Designing an antibody Fv against a HIT domain-containing protein

The target is a HIT domain-containing protein from Actinomycetes: MTTLFSRIIAGELPGRFVWQDPEIVAFLSIAPLRPGHTLVVPRREVDRWTDADGALLARCFEVAQAIGQGVQRAWNAPRAGLVIAGFEVPHLHIHVAPVWDMSDFDFSKAKQEEDQSAMDEAAAKLRAALLELGYEQAGDFGPGV

The starting Fv, with each chain numbered sequentially: VH: EVQLVESGGGLVQPGGSLRLSCAASGFDIDDHAIHWVRQAPGKGLEWVASILTDSDSTSYADSVKGRFTISADTSKNTAYLQMNSLRAEDTAVYYCARFSYNDSTYWGQGTLVTVSS VL: DIQMTQSPSSLSASVGDRVTITCRASQSIYNFLAWYQQKPGKAPKLLIYSASSLASGVPSRFSGSRSGTDFTLTISSLQPEDFATYYCQQIYSEKVTFGQGTKVEIK

Predicted structure:
């Protein structure tokens, strides 16, 4: 069964990408906890992070670390938060967001449908921060991303 | 220009088999999901199956699961629908399509499959 | 599976009439809904994508709107070439589903 995230990667559904490499992509959550809330996703479909091989997990966390640096820089946040939950989409994804306190981890407070212009602004801001940090993987995603 | 061209439709007896082809041009099928949608005479549109070659994943409607197999040959830029154990209710025009959240949606012209004694 | 409940199944209207067709999704599909027009013997033609965006080459008398899981196609002033069958489609799920269709006939 094709997952929602594989369809986003293939362009059937929209994604605001902020990272791409041969194994891992990252794109903004459409229901963000905070502006810049990003999903780090392996291209390979695996449901539970506990079923993923160690090398894949290591790559996911390396990208999550880079995204974390980017969100802290872009939003001047004291910390980047990281969560793996996996209940809604059966495709491994790591949530990375700028956070200021523990209430920022409350998914019941996530904006259920963020404004499209706000999403565009957040994507541009995060991409710029990642490029300034030296991550070329954050560049040039083409039109519609 | 993006085009999808179906072929392989025809008359087949119940219990028989048929393979449809969907030849793509103007894009690589390994970059996009390809869908089959059918329409029985005088009826609405019914999704049948999809393939996303890049993630090696397929999906099927319950009405065809176990009888139909979607596949792709990326060297020929062509998707296929293998239809086995055909029934009278499988009679339809079969379309292949590429869908998108934006204006990049394309349909083939359709190929007629008739399952009749 | 996501059910798309389309209404009415048919309607009769005169040239110049305002026509509305509705679809209701059984769950949130965000704005991932398309509207198609289909004439006999032809493949469906995209009218509206992303719930409210007009496809290229489609006359401006067609419009789409969304309220939660309720979606509406409007033809502001029906023309002779608009007598056709109309379908909504959701693409949020990989099992893409269609409404049952609305046949628009001349009164």
């Amino acid at each position: 069964m094709t997952t929602l995230f594989s369809r986003i990667i293939a362009g059937e559904l929209p994604g605001r990408f902020v990272w791409q490499d041969p194994e891992i992509v990252a794109f903004l959550s459409i229901a963000p906890l905070r502006p810049g809330h990003t999903l780090v996703v392996p291209r390979r479909e695996v449901d539970r992070w506990t079923d993923a091989d160690g090398a894949l997990l290591a790559r996911c966390f390396e990208v999550a670390q880079a995204i974390g640096q980017g969100v802290q820089r872009a939003w001047n946040a004291p910390r980047a938060g990281l969560v793996i939950a996996g209940f809604e989409v059966p495709h491994l994804h790591i949530h990375v967001a700028p956070v200021w306190d523990m209430s920022d981890f409350d998914f019941s407070k996530a904006k259920q449908e963020e404004d499209q212009s706000a999403m565009d602004e957040a994507a541009a801001k995060l991409r710029a921060a990642l490029l300034e940090l030296g991550y070329e993987q954050a560049g040039d995603f083409g039109p519609g991303v | 220009e993006v085009q999808l061209v179906e072929s392989g439709g025809g008359l087949v007896q119940p219990g028989g088999s048929l393979r449809l082809s969907c030849a793509a041009s103007g894009f690589d099928i390994d970059d996009h999901a390809i869908h089959w949608v059918r329409q029985a005479p005088g009826k609405g549109l019914e999704w049948v199956a999809s393939i996303l070659t890049d993630s090696d994943s397929t999906s099927y409607a319950d009405s065809v699961k176990g009888r139909f197999t979607i596949s792709a040959d990326t060297s020929k830029n062509t998707a296929y629908l293998q239809m086995n154990s055909l029934r009278a209710e499988d009679t339809a025009v079969y379309y292949c399509a590429r869908f998108s959240y934006n204006d990049s949606t394309y349909w083939g012209q359709g190929t007629l499959v008739t399952v009749s004694s | 599976d996501i059910q798309m409940t389309q209404s009415p199944s048919s309607l009769s209207a005169s040239v110049g009439d305002r026509v509305t067709i509705t679809c209701r999704a059984s769950q949130s599909i965000y704005n991932f809904l398309a509207w198609y027009q289909q004439k006999p013997g032809k493949a469906p033609k995209l009218l509206i994508y992303s719930a409210s965006s007009l496809a290229s080459g489609v006359p401006s008398r067609f419009s789409g709107s969304r309220s939660g899981t309720d979606f509406t196609l409007t033809i502001s002033s029906l023309q002779p070439e608009d007598f056709a069958t109309y379908y909504c489609q959701q693409i949020y799920s990989e099992k893409v589903t269609f409404g049952q269709g609305t046949k628009v006939e001349i009164k």

All structures here, and all effects on binding, come from calculation rather than measurement.

1. What does light Y30->F do, where the tyrosine rests against target I30 and E113? Predicted affinity is lower, so the starting design remains the parent. Phenylalanine reaches the same residues, which suggests that the hydroxyl contributes something the contacts do not reveal.

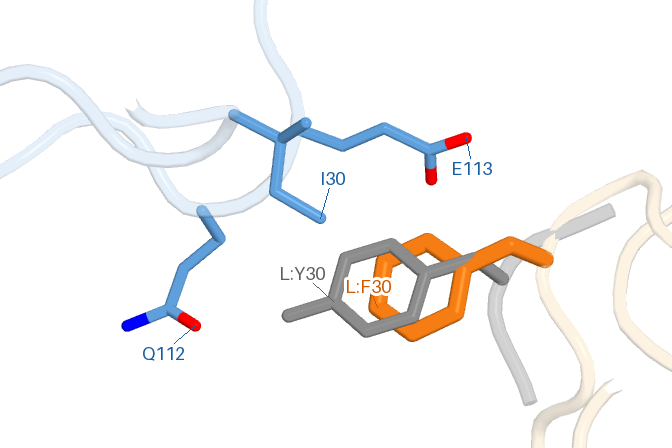
Light Y30->F beside target I30, Q112 and E113, with the old side chain gray, the new one orange and target residues blue. Dashes in these pictures mark polar contacts in a single prediction; some don't hold up in repeat predictions, and the text doesn't count them.

2. How does heavy S57->K + heavy F99->T + heavy Y101->V + light E94->Y fare? Heavy S57 hydrogen-bonds to target T2, and heavy F99 grazes target E12. Heavy Y101 pairs backbones with target E12 and covers L13 and P14, while light E94 lies against target M1, T2 and R7. Predicted binding is sharply reduced. No reliable bound structure emerges, so this variant cannot show which change is responsible.

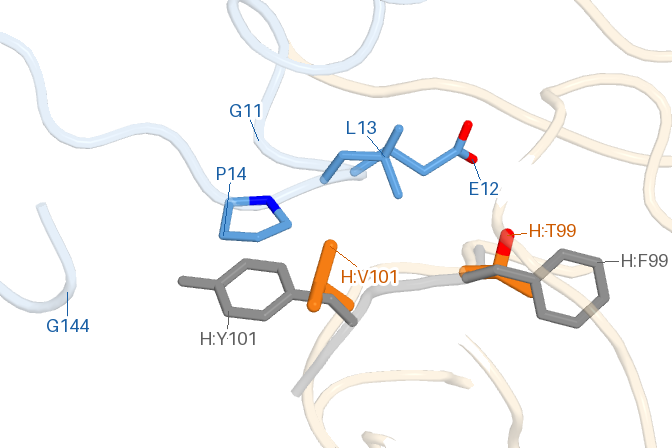
Heavy Y101->V + heavy F99->T, overlaid on the parent's pose near target G11 to P14 and G144.

3. What comes of heavy D31->E + heavy Y101->V + light Y92->E + light S93->R? Besides the tyrosine over target L13 and P14, this replaces light Y92, which touches target L4 and bonds through its backbone to target R7. Heavy D31 and light S93 only brush target A10 and R7, respectively. The calculation strongly disfavors the variant and cannot place it with confidence. Valine at heavy 101, shared with variant 2, becomes a suspect.

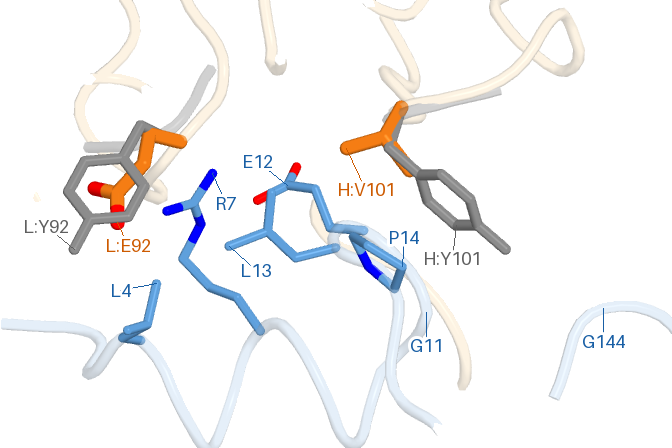
Heavy Y101->V + light Y92->E, overlaid on the parent's pose near target L4, R7, E12, L13 and P14.

4. What does heavy Y101->V do alone, at the contact with target E12, L13 and P14? Predicted affinity is far lower, again without a dependable binding mode. This change could by itself account for the previous two results. A short, branched valine probably cannot cover the nonpolar leucine and proline as a broad ring does.

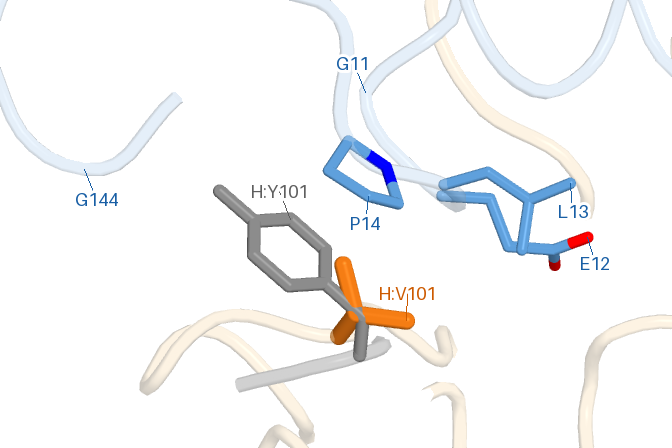
Heavy Y101->V with target G11 to P14 and G144.

5. Does heavy D31->H matter, where the aspartate skims target A10? Predicted binding is essentially unchanged, and the parent stays. Histidine makes the same faint contact, while light Y92 slips away from target L4. Heavy 31 seems too peripheral for the loss of its charge to count.

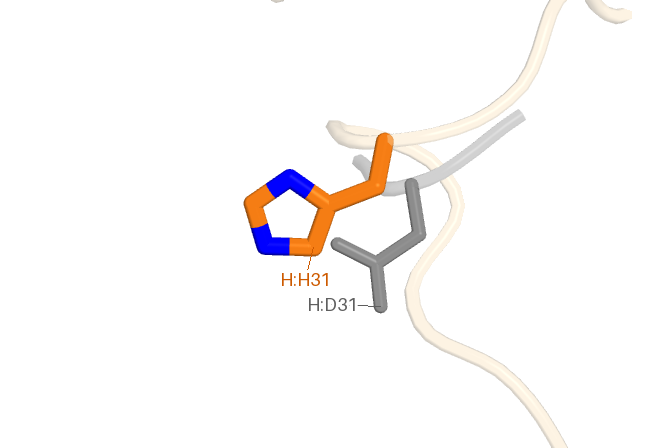
Heavy D31->H, with no target residue close enough to draw.

6. What if heavy Y101->R replaces the ring over target L13 and P14? This is predicted to impair binding severely, and no trustworthy complex is found. Arginine has the length that valine lacks, but a flexible, charged side chain is probably a poor substitute for an aromatic face on this nonpolar patch.

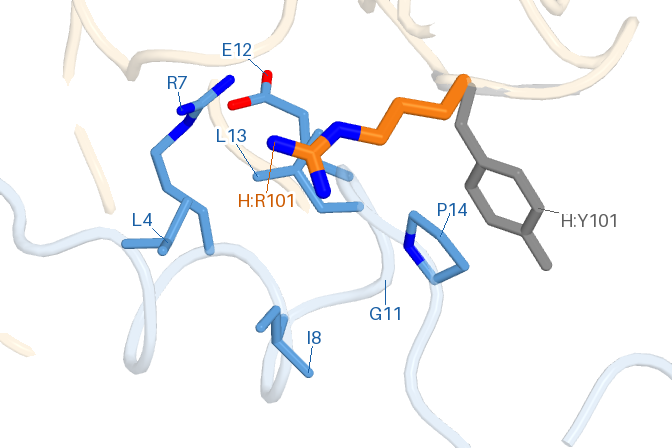
Heavy Y101->R, overlaid on the parent's pose near target R7 and G11 to P14.

7. How about heavy A33->V, where alanine only just reaches target E12? Predicted affinity is higher, and this variant becomes the parent. Valine now sits against the glutamate, its extra methyl groups likely filling space that alanine leaves empty. Even a charged residue offers carbon atoms for such packing.

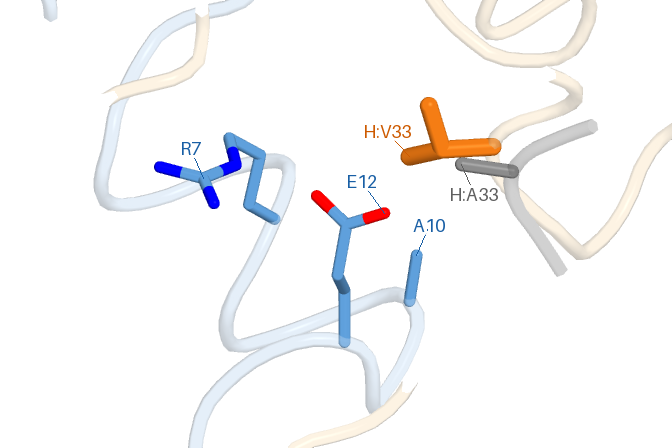
Heavy A33->V with target R7, A10 and E12.

8. What follows from light F32->A, which removes another ring lying on target L13 and P14? Predicted binding stays about level, and the change is not kept. Alanine retains only a glancing contact with target L13, but heavy Y101 now touches target G11 and hydrogen-bonds to the backbone of target G144. Those gains may offset the lost packing.

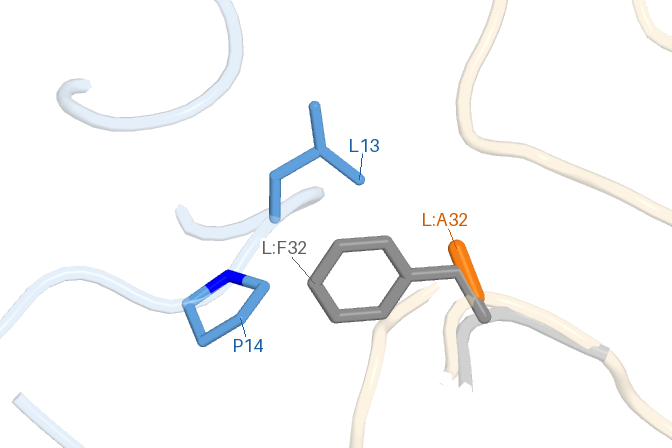
Light F32->A with target L13 and P14.

9. What is the effect of heavy Y101->W + heavy D103->P? The tyrosine engages target E12, L13 and P14, whereas the aspartate has no consistent partner on the target. The pair is disfavored by the calculation. Tryptophan preserves the backbone bond and the packing, and proline gains no steady contact, so the contacts leave the loss unexplained. Proline may constrain CDR-H3, but its effect is not isolated.

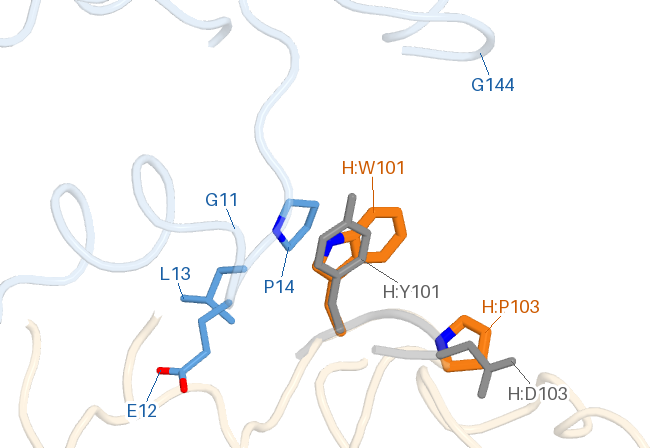
Heavy Y101->W + heavy D103->P with target G11 to P14 and G144.

10. Where does heavy S100->P + light I91->A + light S93->T + light E94->D lead? Heavy S100 hydrogen-bonds to the backbone of target G11. Light I91 meets target L13 and bonds through its backbone to target R7, light S93 grazes that arginine, and light E94 rests on target M1 and R7. Predicted affinity falls steeply. Light T93 and D94 form hydrogen bonds to target R7 and T2, respectively, but light A91 no longer reaches target L13. The bonds from heavy 100 and 101 to target G11 and E12 also vanish, among other contacts. Proline may distort CDR-H3, though the other changes could share the blame.

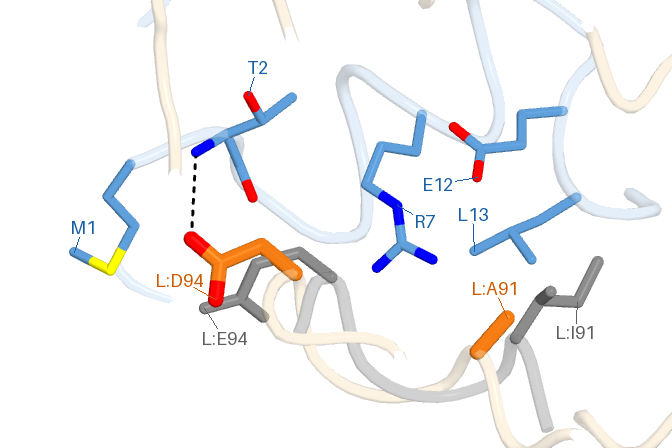
Light E94->D + light I91->A with target M1, T2, R7, E12 and L13.

11. Does light Y92->F make a difference, at a residue whose backbone bonds to target R7? The calculation finds little to choose between them, so tyrosine stays. Phenylalanine keeps the bond, as expected for an interaction that does not use the hydroxyl.

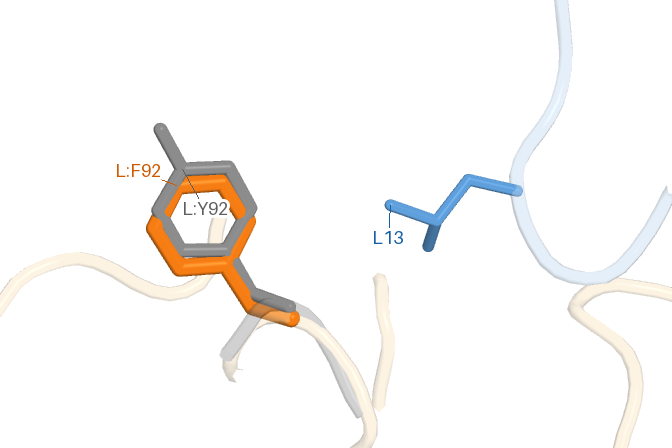
Light Y92->F with target L13.

12. What happens with heavy D31->L + heavy V33->S, where aspartate brushes target A10 and valine presses on target E12? Predicted binding is greatly reduced. Leucine remains at the fringe, and serine scarcely reaches the glutamate. Variants 5 and 7 point to lost packing at heavy 33 as the likelier cause, although leucine may contribute.

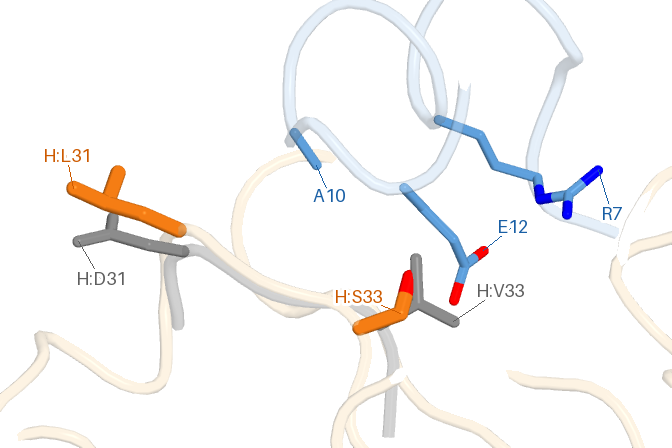
Heavy V33->S + heavy D31->L with target R7, A10 and E12.

13. How does heavy Y101->W + light F32->L turn out, replacing both rings on target L13 and P14? It is predicted to improve binding and becomes the parent. Both new residues cover that patch, and tryptophan keeps the backbone bond to target E12 while extending to target G144. Light E94 also gains a bond to the backbone of target T2. The smaller leucine may make room for the larger ring, or tryptophan may simply do better without the proline of variant 9.

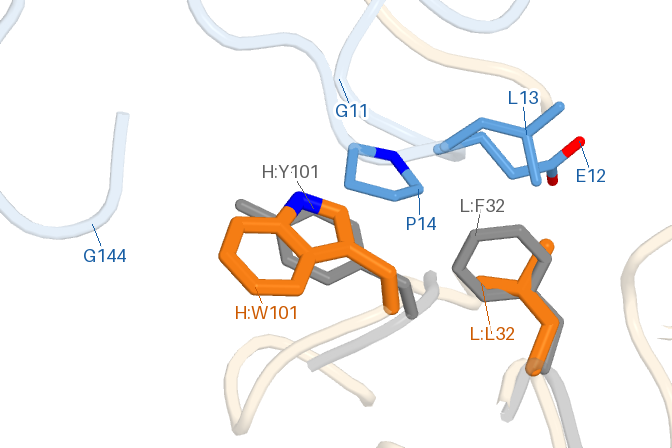
Heavy Y101->W + light F32->L with target G11 to P14 and G144.

14. What of heavy H32->K + heavy T53->A + heavy S55->V + light V96->I? Heavy H32 lightly touches target A10, heavy S55 lies against target E45, and the other two have no lasting target contact. The calculation favors this set, and all four changes carry forward. Lysine hydrogen-bonds to the backbone of target A10, valine stays against target E45, and isoleucine just reaches target R7, while alanine adds no contact. Heavy S57 also gains bonds to the backbone of target M1 and T2. The added hydrogen bonds plausibly help, but no single change can be credited.

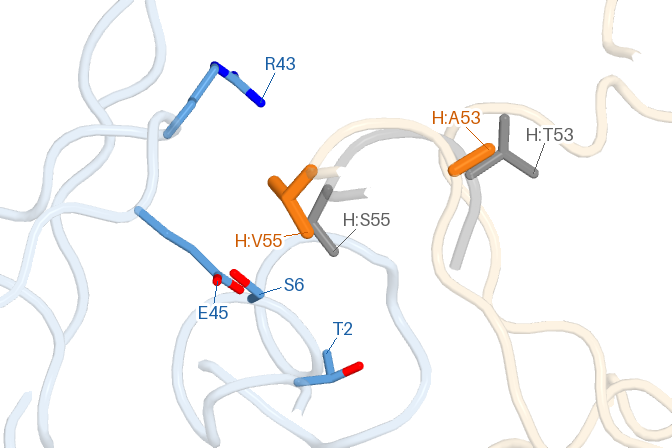
Heavy S55->V + heavy T53->A with target T2, S6, R43 and E45.

15. What results from heavy S100->A + light Y92->L, where serine bonds to the backbone of target G11 and the tyrosine's backbone to target R7? Predicted affinity is about the same, and the parent is retained. Leucine keeps its bond, while alanine only skims target G11 and E12. Light Y30 shifts from target I30 and E113 to Q112, and light R66 loses its salt bridge to target E113. Neither that bridge nor the serine's bond appears essential here.

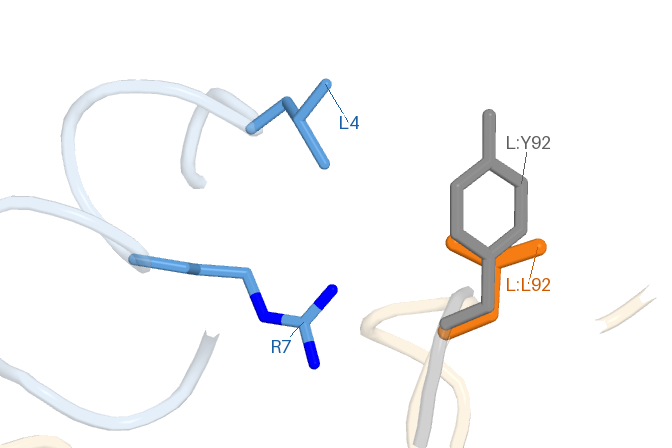
Light Y92->L with target L4 and R7.

16. How does heavy L52->I + heavy F99->L + light I91->L + light I96->Q compare? Heavy L52 covers target T2, S6 and A10, and light I91 engages target R7 and L13. Heavy F99 and light I96 graze target E12 and R7, respectively. Predicted binding is roughly unchanged, so the set is not adopted. Light L91 adds contact with target E12, heavy S57 bonds to target E45, and heavy S59 to target T2. However, heavy I52 and K32 let go of target A10, heavy V55 leaves target E45, and heavy S100 loses its bond to target G11. Gains and losses seem to cancel.

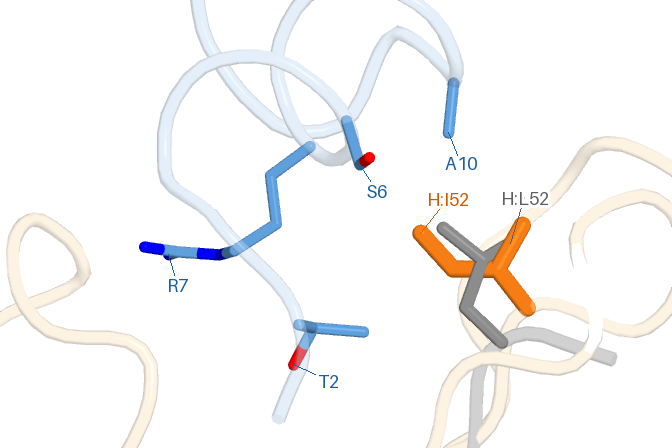
Heavy L52->I with target T2, S6, R7 and A10.

The best design is variant 14, with a confidently modelled interface and predicted binding far better than at the start. It carries heavy H32->K + A33->V + T53->A + S55->V + Y101->W and light F32->L + V96->I.

Its sequence is: VH: EVQLVESGGGLVQPGGSLRLSCAASGFDIDDKVIHWVRQAPGKGLEWVASILADVDSTSYADSVKGRFTISADTSKNTAYLQMNSLRAEDTAVYYCARFSWNDSTYWGQGTLVTVSS VL: DIQMTQSPSSLSASVGDRVTITCRASQSIYNLLAWYQQKPGKAPKLLIYSASSLASGVPSRFSGSRSGTDFTLTISSLQPEDFATYYCQQIYSEKITFGQGTKVEIK

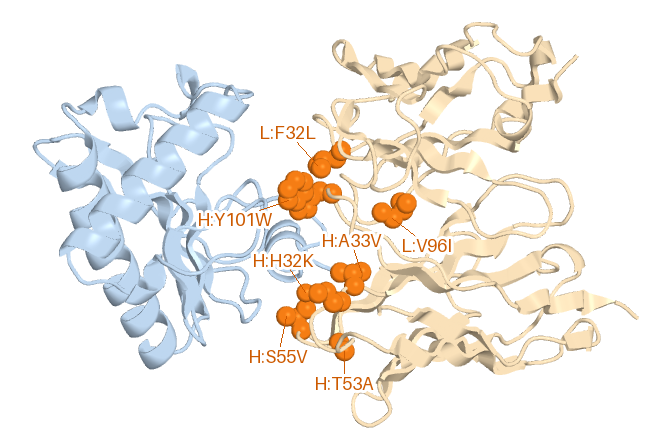
The whole final complex, with the target pale blue, the binder pale orange and side chains that differ from the start as orange spheres.

The predictions favor a binder built around target A10 to P14. Heavy 101 does best with a large aromatic side chain over target L13 and P14 and its backbone bonded to target E12, preferably tryptophan paired with leucine at light 32. Beside target E12, they favor valine at heavy 33, with heavy H35 supplying a hydrogen bond. Around this core, the best model has heavy K32 bonding to target A10, heavy L52, S57 and T58 and light E94 holding the target's N-terminal stretch, and the backbones of light 91 and 92 bonding to target R7. Light 30 prefers tyrosine to phenylalanine, whereas heavy 31, light 32 and light 92 tolerate some variety.

The calculations argue against valine or arginine at heavy 101. Less certainly, because these changes come only in combination, they also discourage serine at heavy 33 and proline at heavy 100 or 103.